# Minibinder design against a Cytophagales DUF4286 family protein

Target, a DUF4286 family protein from Cytophagales: MLGFITLIFVPGISQTSHMAAKPNETVWVVAYPVKASKRAQYERFVHEIFWPGAKKLSVAEQKIFKQTRILHPTKADADGYYSYLFIMDPVIKGADYDIASLLTKMYGEPKGKEYFKLFTDAVKPNSYKEYIVTQSKD

Starting binder: MEPSDDAGQALEQYRLRARSRYLFTLSFRLAQGSHGGRYSEATIQSIADLVAKILRELPDDPKFLSQVERLLRAWMSDEDLELVIRKLRER

A model of the two together, with the target as the first chain:
């Protein structure tokens, strides 16, 4: 007599549970122009260093990353740079969004500064675009 | 809509906009201008000019000013930071 083996299927939780701003909440969009030759370096920085580093932060600070989307460009801008977007949606009141500061909290000052230089080396000097907006009712 | 709710959101958005602009520029200069942990006179002047602008435009934001100070101390030697402070006092 074969015993009944219950295979508990746990649905994949790969679906990103992303908070969306409610009407009148603040959304912040930042576009970093990345050098064409540094795209792989920038993407490794974001996906292999910065995002994984969030696990080293407090639970409250980890919400910064849970409420932020990363968008990759599909083509170059007119000036040949590739604009990568961060969308903070919604913005967390009083949170520290500074990349250099967050890297220091994640990895300590020596490594945090080293990793921040990977970011600044990839990004167009003295340049980014930002939009600070409010969520409409639609 | 309540005026305090509108005023609070406007202040938060103002701080976000101002802090993001200044902090990005400062941290970028500190990272790109560092040469063996030291800074040229021109870079020290550029950092001092930016900090002076921050102090003029955001004097009543102690959390942000503390963050600026921490950033400067993380990147600059005590000697170079003293040169920045001296240039600020010369204003």
């Amino acid at each position: 007599m074969l015993g009944f083996i219950t295979l508990i299927f746990v649905p994949g939780i790969s679906q990103t549970s992303h908070m969306a701003a409610k009407p009148n909440e603040t959304v912040w969009v930042v576009a970093y122009p990345v050098k064409a030759s540094k795209r792989a370096q920038y993407e490794r920085f974001v996906h292999e260093i910065f995002w994984p580093g969030a696990k080293k932060l407090s639970v409250a600070e980890q919400k910064i990353f849970k409420q932020t989307r990363i968008l990759h460009p599909t083509k170059a801008d007119a000036d040949g740079y590739y604009s990568y977007l961060f969308i903070m949606d919604p913005v967390i009141k009083g949170a520290d969004y500074d990349i250099a500061s967050l890297l220091t909290k994640m990895y300590g000052e020596p490594k945090g500064k080293e990793y921040f230089k990977l970011f600044t080396d990839a990004v167009k000097p003295n340049s980014y675009k930002e939009y600070i907006v409010t969520q409409s009712k639609d | 809509m309540e005026p305090s709710d509108d005023a609070g959101q406007a202040l938060e958005q103002y701080r976000l906009r101002a802090r993001s602009r200044y902090l990005f520029t400062l941290s970028f200069r500190l990272a790109q201008g560092s040469h063996g942990g030291r800074y040229s006179e021109a870079t020290i002047q550029s950092i001092a000019d930016l900090v002076a602008k921050i102090l003029r435009e955001l004097p009543d934001d102690p959390k942000f000013l503390s963050q600026v100070e921490r950033l400067l101390r993380a990147w600059m030697s005590d000697e170079d930071l003293e040169l920045v402070i001296r240039k600020l006092r010369e204003r």

All structures and binding effects described here were computed, not measured, so however plausible, they remain predictions.

## Variant 1

The starting binder, as first parent, received Gln9Leu, Phe28Met and Gln67Arg, and predicted binding was reduced. Leu9 could not keep the glutamine's hydrogen bond to the backbone of target Asn24. Phe28 had rested against target Thr120, Val123 and Pro125, whereas Met28 reached only Thr120. Arg67 exchanged a hydrogen bond with target Asp96 for a salt bridge. Any of these changes could have contributed.

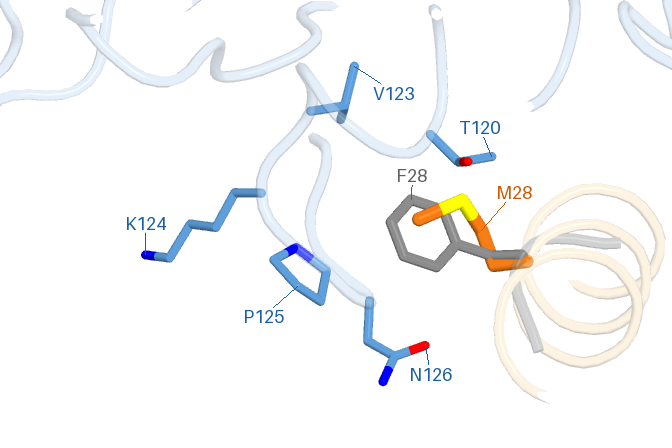
Phe28Met near target Thr120, Val123 and Pro125, with the old side chain gray, the new one orange and target residues blue. Only one of the repeated predictions is pictured each time, with dashes for its possible hydrogen bonds; the discussion ignores those that don't recur across predictions.

## Variant 2

With Gln13Thr, Ser20Ile and Phe28Leu, computed binding went down sharply. The binder could not be placed reliably, so its new contacts were unknown. In the parent, Gln13 had hydrogen-bonded to target Thr26, and Ser20 to target Tyr128 and Glu130. Threonine has less reach, isoleucine has no hydroxyl, and leucine offers less surface than the Phe28 ring.

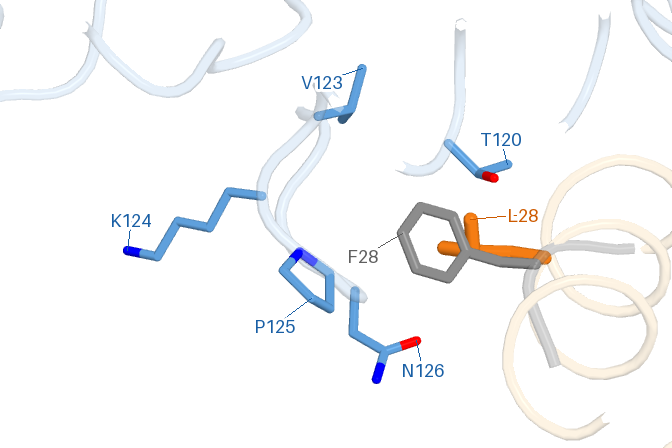
Phe28Leu beside target Thr120 and Val123 through Asn126.

## Variant 3

The variant carrying Leu16Val and Phe28Thr greatly underperformed in silico. No dependable binding mode emerged. Leu16 had lain against target Trp28, Val91 and Ile132, so shrinking it along with binder Phe28 probably depleted nonpolar packing at separate points along helix 1.

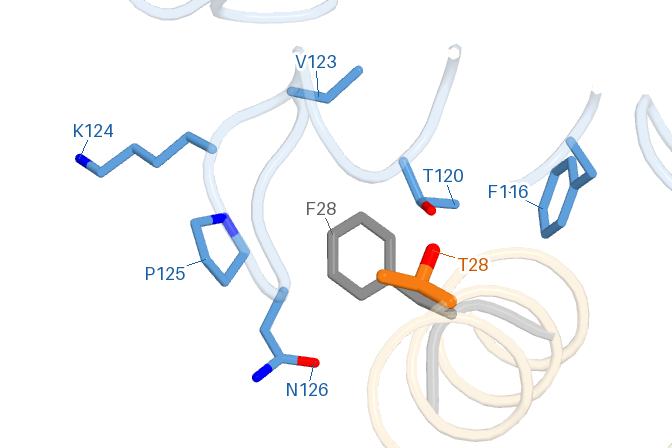
Phe28Thr with target Phe116, Thr120, Val123 and Pro125.

## Variant 4

Ser20His and Gln32Phe made predicted binding much weaker. The position of the binder was again uncertain. Histidine may have been too bulky for the serine's place against target Trp28, and phenylalanine could not reproduce the hydrogen bond from Gln32 to target Thr120.

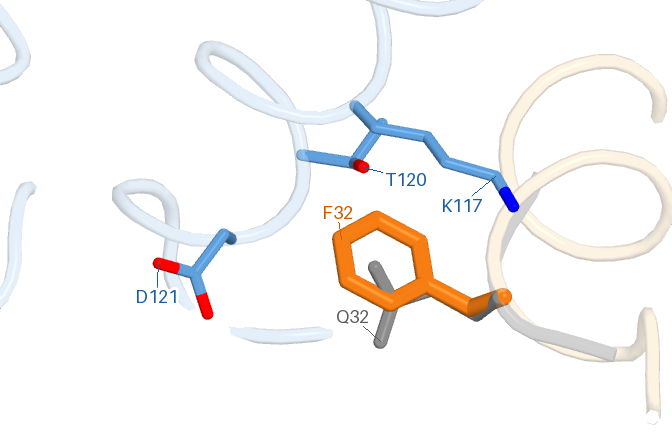
Gln32Phe near target Lys117, Thr120 and Asp121, with the variant overlaid on the parent's pose.

## Variant 5

Lys63Glu and Leu71Thr left predicted binding essentially unchanged. These helix 3 residues had only grazed target Gly94 and Ala100, respectively, and neither replacement held a lasting contact. There was apparently little to lose at this edge of the interface.

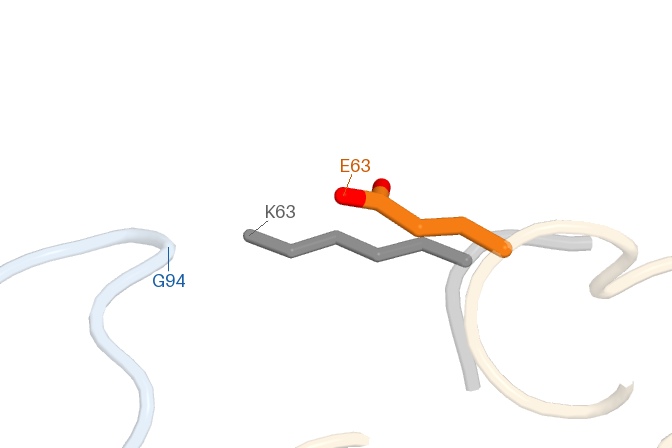
Lys63Glu beside target Gly94.

## Variant 6

The single replacement Ala74Val improved predicted binding. Valine kept the alanine's backbone hydrogen bond to target Lys113 and added packing against that residue and target Glu109. Both are charged at their tips but have nonpolar stems, which likely suited the extra methyl groups. This variant became the parent.

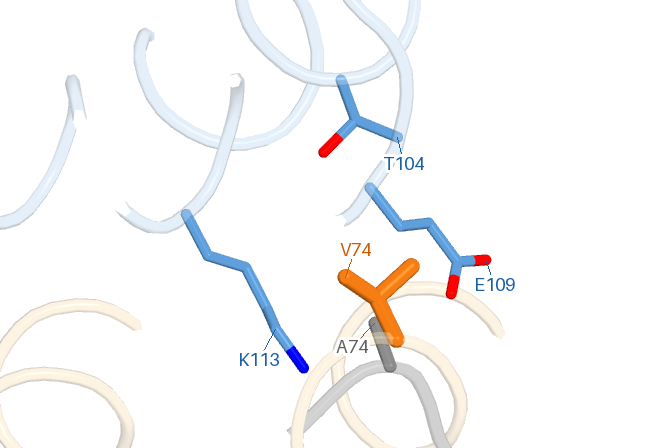
Ala74Val among target Thr104, Glu109 and Lys113.

## Variant 7

Leu16Val, Phe28Leu and Gln32Asn were combined, and computed binding fell steeply. The model gave no trustworthy placement. Each replacement shrank a helix 1 side chain that had touched the target, so loss of reach was plausible, though the individual effects could not be separated.

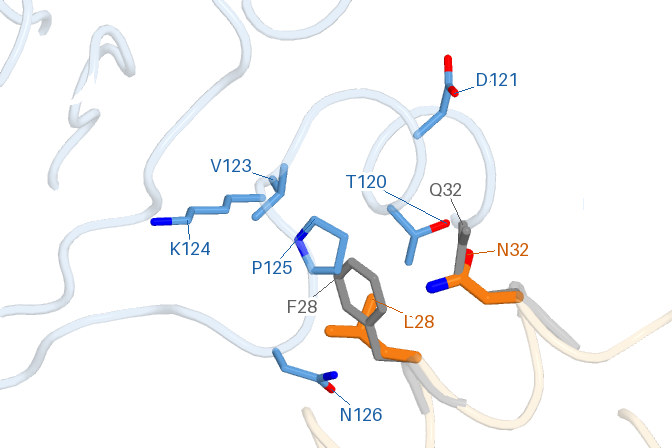
Phe28Leu and Gln32Asn near target Thr120, Val123 and Pro125, with the variant superimposed on the parent's pose.

## Variant 8

After Phe24Leu and Phe28Tyr, predicted binding was far weaker. Leu24 still met target Tyr32 and Tyr128 but lost Phe119, Asn126 and Ser127, suggesting that it underfilled this aromatic-rich site. Tyr28 lost target Val123, and binder Gln32 stopped packing against target Thr120. Keeping a ring at position 28 was not enough in this pairing.

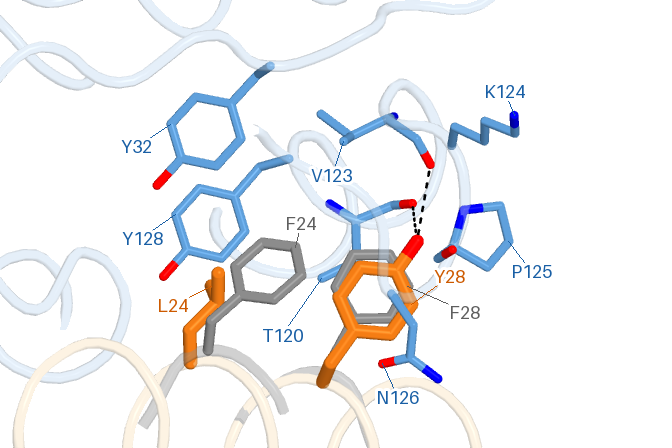
Phe24Leu and Phe28Tyr with target Tyr32, Thr120, Val123, Pro125 and Tyr128.

## Variant 9

Gln67Arg on its own greatly reduced predicted binding. The glutamine's hydrogen bond to target Asp96 gave way to packing and a salt bridge with the same residue. That looked favorable, and the contacts did not explain the drop.

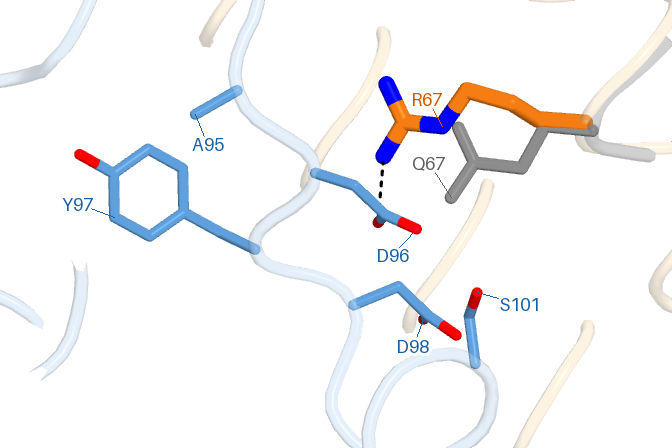
Gln67Arg beside target Ala95 through Asp98 and Ser101.

## Variant 10

With Glu12Asp and Leu16Ile, the binder underperformed its parent in silico by a wide margin. The shorter Asp12 only brushed target Lys93. Ile16 retained target Trp28 but lost Val91 and Ile132, and binder Gln13 lost its hydrogen bond to target Thr26. Isoleucine matches leucine in size but branches nearer the backbone, which may have spoiled the fit.

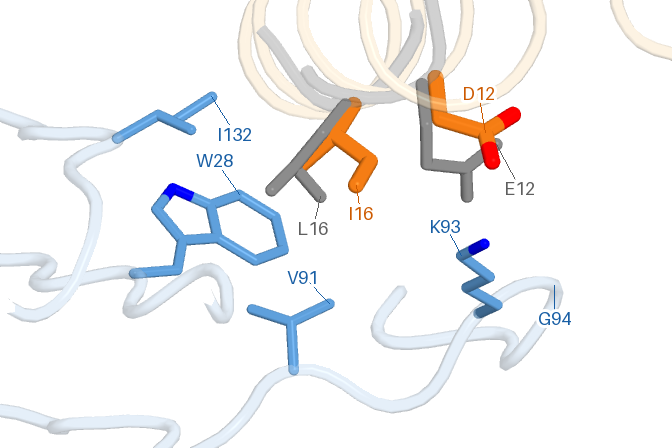
Glu12Asp and Leu16Ile near target Trp28, Val91, Lys93 and Ile132.

## Variant 11

Leu23Met and Phe28Trp together made computed binding go up. Met23 lay against target Asp98, as leucine had. The binder's new Trp28 kept target Thr120, Val123 and Pro125 and extended to Lys124 and Asn126. Broader coverage of this loop was the likelier source of the gain, although neither replacement was tested alone. Hydrogen bonds from binder Ser20 to target Glu130 and from binder Gln67 to target Asp96 disappeared. Both replacements were carried into the new parent.

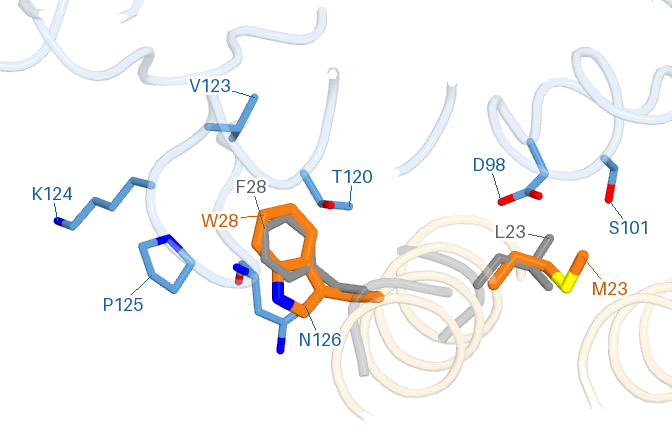
Leu23Met and Phe28Trp with target Asp98, Thr120 and Val123 through Asn126.

## Variant 12

Predicted binding held about level with Lys63Gln and Leu83Ala. In this parent, Lys63 hydrogen-bonded to the backbone of target Gly94; Gln63 barely reached it, so the bond seemed dispensable. Position 83, on helix 4, had no persistent target contact before or after.

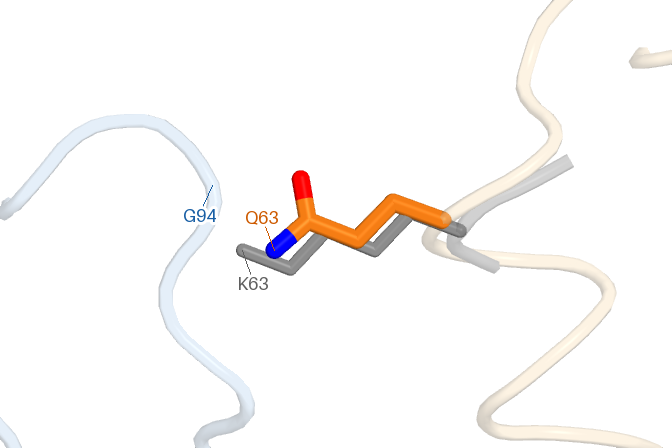
Lys63Gln next to target Gly94.

## Variant 13

Gly8Arg, Lys63Gln and Arg70Lys produced no clear change in computed binding. Position 8 stayed out of contact, and this time Gln63 kept the hydrogen bond to target Gly94. Arg70 had sat near the similarly charged target Lys105, while Lys70 made no regular contact. Any relief of repulsion brought no net benefit.

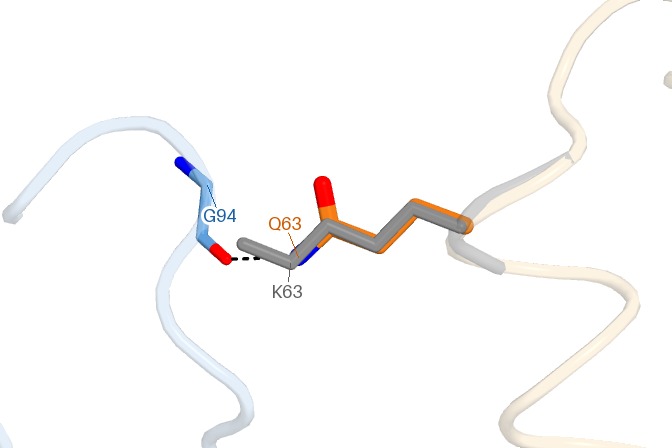
Lys63Gln and target Gly94.

## Variant 14

The replacements Phe24Ala and Gln67Lys left predicted binding greatly reduced. Ala24 touched only target Tyr128, giving up Tyr32, Phe119, Asn126 and Ser127, and the binder's Trp28 also lost target Asn126. Lys67 formed a salt bridge with target Asp96. The vacated aromatic site was an obvious suspect, but variant 9 suggested that a positive residue at position 67 could also have been costly.

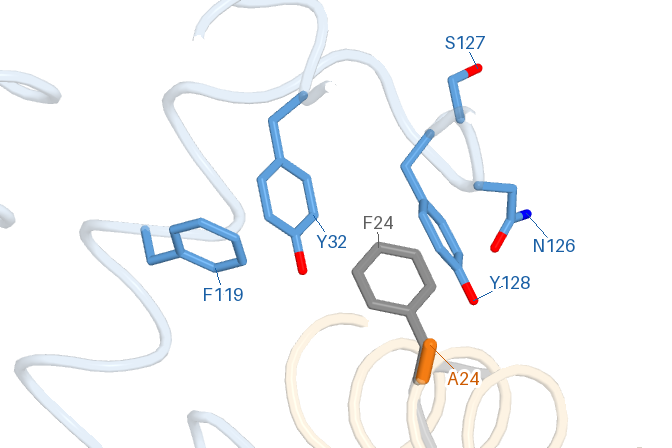
Phe24Ala among target Tyr32, Phe119, Asn126, Ser127 and Tyr128.

## Variant 15

Bearing Asp5Pro, Gln32Glu and Gln67Arg, this variant outperformed the parent in silico. Loop position 5 remained away from the target. Glu32 gave up the hydrogen bond to target Thr120, while the backbone of binder Ser34 gained one to target Lys117. Arg67 packed against target Asp96 and hydrogen-bonded to the backbone of Gly94, which binder Lys63 released.

Unlike in variants 1 and 9, the arginine made no salt bridge, so its effect may have depended on its orientation and surroundings. No single replacement could be credited, and all three passed into the new parent.

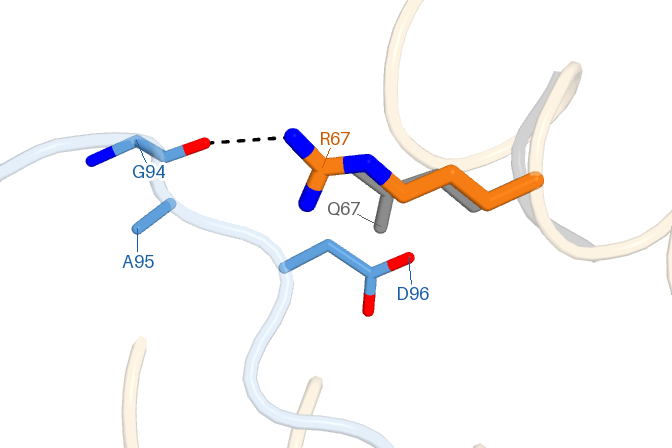
Gln67Arg beside target Gly94, Ala95 and Asp96.

## Variant 16

Leu55Glu left computed binding about where it was. Neither side chain at this helix 2 position engaged the target, which probably explained the tolerance for a new charge.

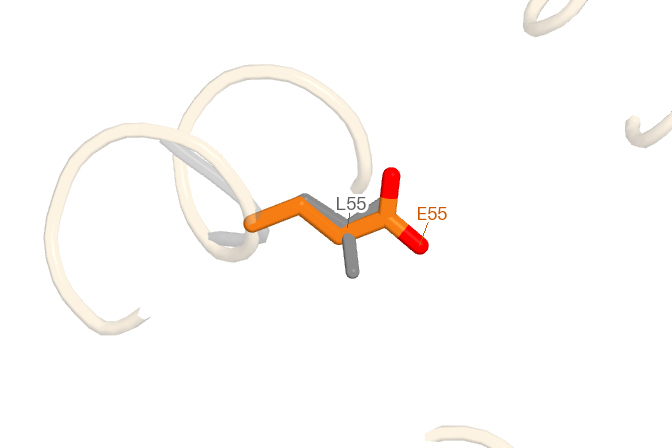
Leu55Glu, with no target residue near enough to be drawn.

## Variant 17

When Glu2Arg and Leu16Tyr were introduced, predicted binding was weaker. Arg2 lost a marginal contact with target Lys137. Tyr16 kept target Val91 but lost Trp28 and Ile132, and the hydrogen bond from binder Gln13 to target Thr26 disappeared. Together with the valine and isoleucine variants, this suggested that the site favored leucine's particular shape.

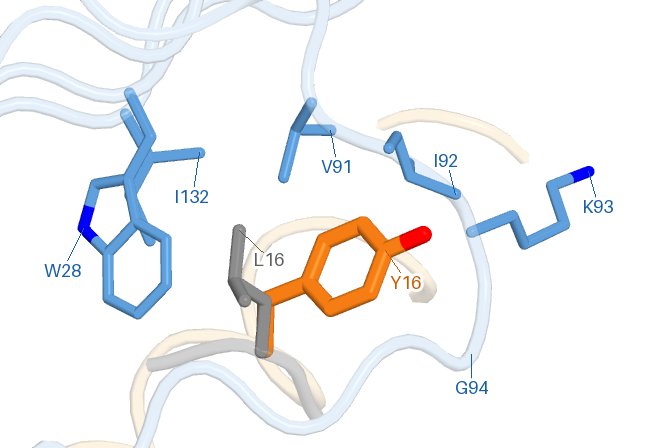
Leu16Tyr near target Trp28, Val91 and Ile132.

## Variant 18

Gln9Ser, Gln13Ser and Ser27Ile sent computed binding far down. No reliable complex was obtained. The serines were probably too short to keep the glutamines' hydrogen bonds to target Asn24 and Thr26. Isoleucine also removed the Ser27 hydroxyl, which had bonded to target Asp98, and added bulk beside target Phe116.

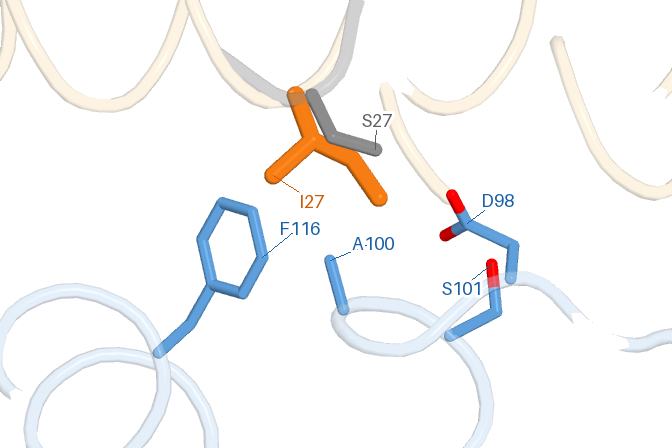
Ser27Ile near target Asp98 and Phe116, with the variant overlaid on the parent's pose.

## Variant 19

With Glu12Asp alone, predicted binding was practically unchanged. Asp12 kept the packing against target Lys93 and added a salt bridge, while binder Ser20 lost a hydrogen bond to target Tyr128. This tolerance pointed to Leu16Ile as the main liability in variant 10, although the parents differed.

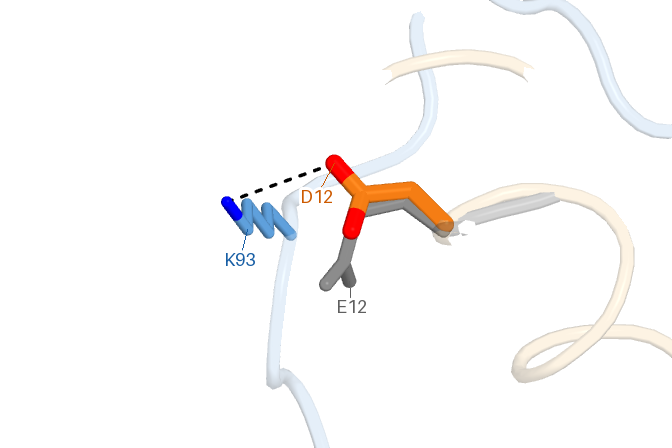
Glu12Asp beside target Lys93.

## The resulting design

Variant 15 was the best overall, combining Asp5Pro, Leu23Met, Phe28Trp, Gln32Glu, Gln67Arg and Ala74Val. Its predicted binding was far stronger than that of the starting binder, and its interface was modelled with confidence.

Final binder: MEPSPDAGQALEQYRLRARSRYMFTLSWRLAEGSHGGRYSEATIQSIADLVAKILRELPDDPKFLSRVERLLRVWMSDEDLELVIRKLRER

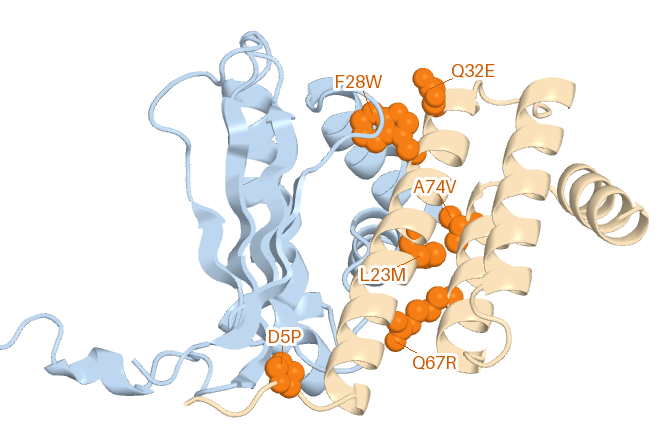
The final complex, with the target pale blue, the binder pale orange and side chains that differ from the start shown as orange spheres.

## What the predictions favored

Binder helix 1 carried most of the interface. The predictions favored leucine at position 16 against target Trp28, Val91 and Ile132; phenylalanine at 24 among target Tyr32, Phe119 and Tyr128; and tryptophan at 28, introduced alongside Met23, across target Thr120 and the Val123 to Asn126 loop. Around these, the best design kept long polar glutamines at 9 and 13 and small serines at 20 and 27, though none was tested separately.

On helix 3, the predictions favored valine over alanine at 74, next to Trp75, which lay against target Lys113, Phe116 and Lys117. Arginine at 67 appeared in an improved design only when it reached the backbone of target Gly94. Binder positions 8, 55, 63, 70, 71 and 83 tolerated the replacements tried, and 12 accepted either acidic residue.

The predictions argued against reshaping Leu16, shrinking the rings at 24 and 28, or adding bulk at 20 and 27, although this evidence came from combined replacements. They also gave no support to seeking a salt bridge with target Asp96: every variant that formed one had weaker predicted binding.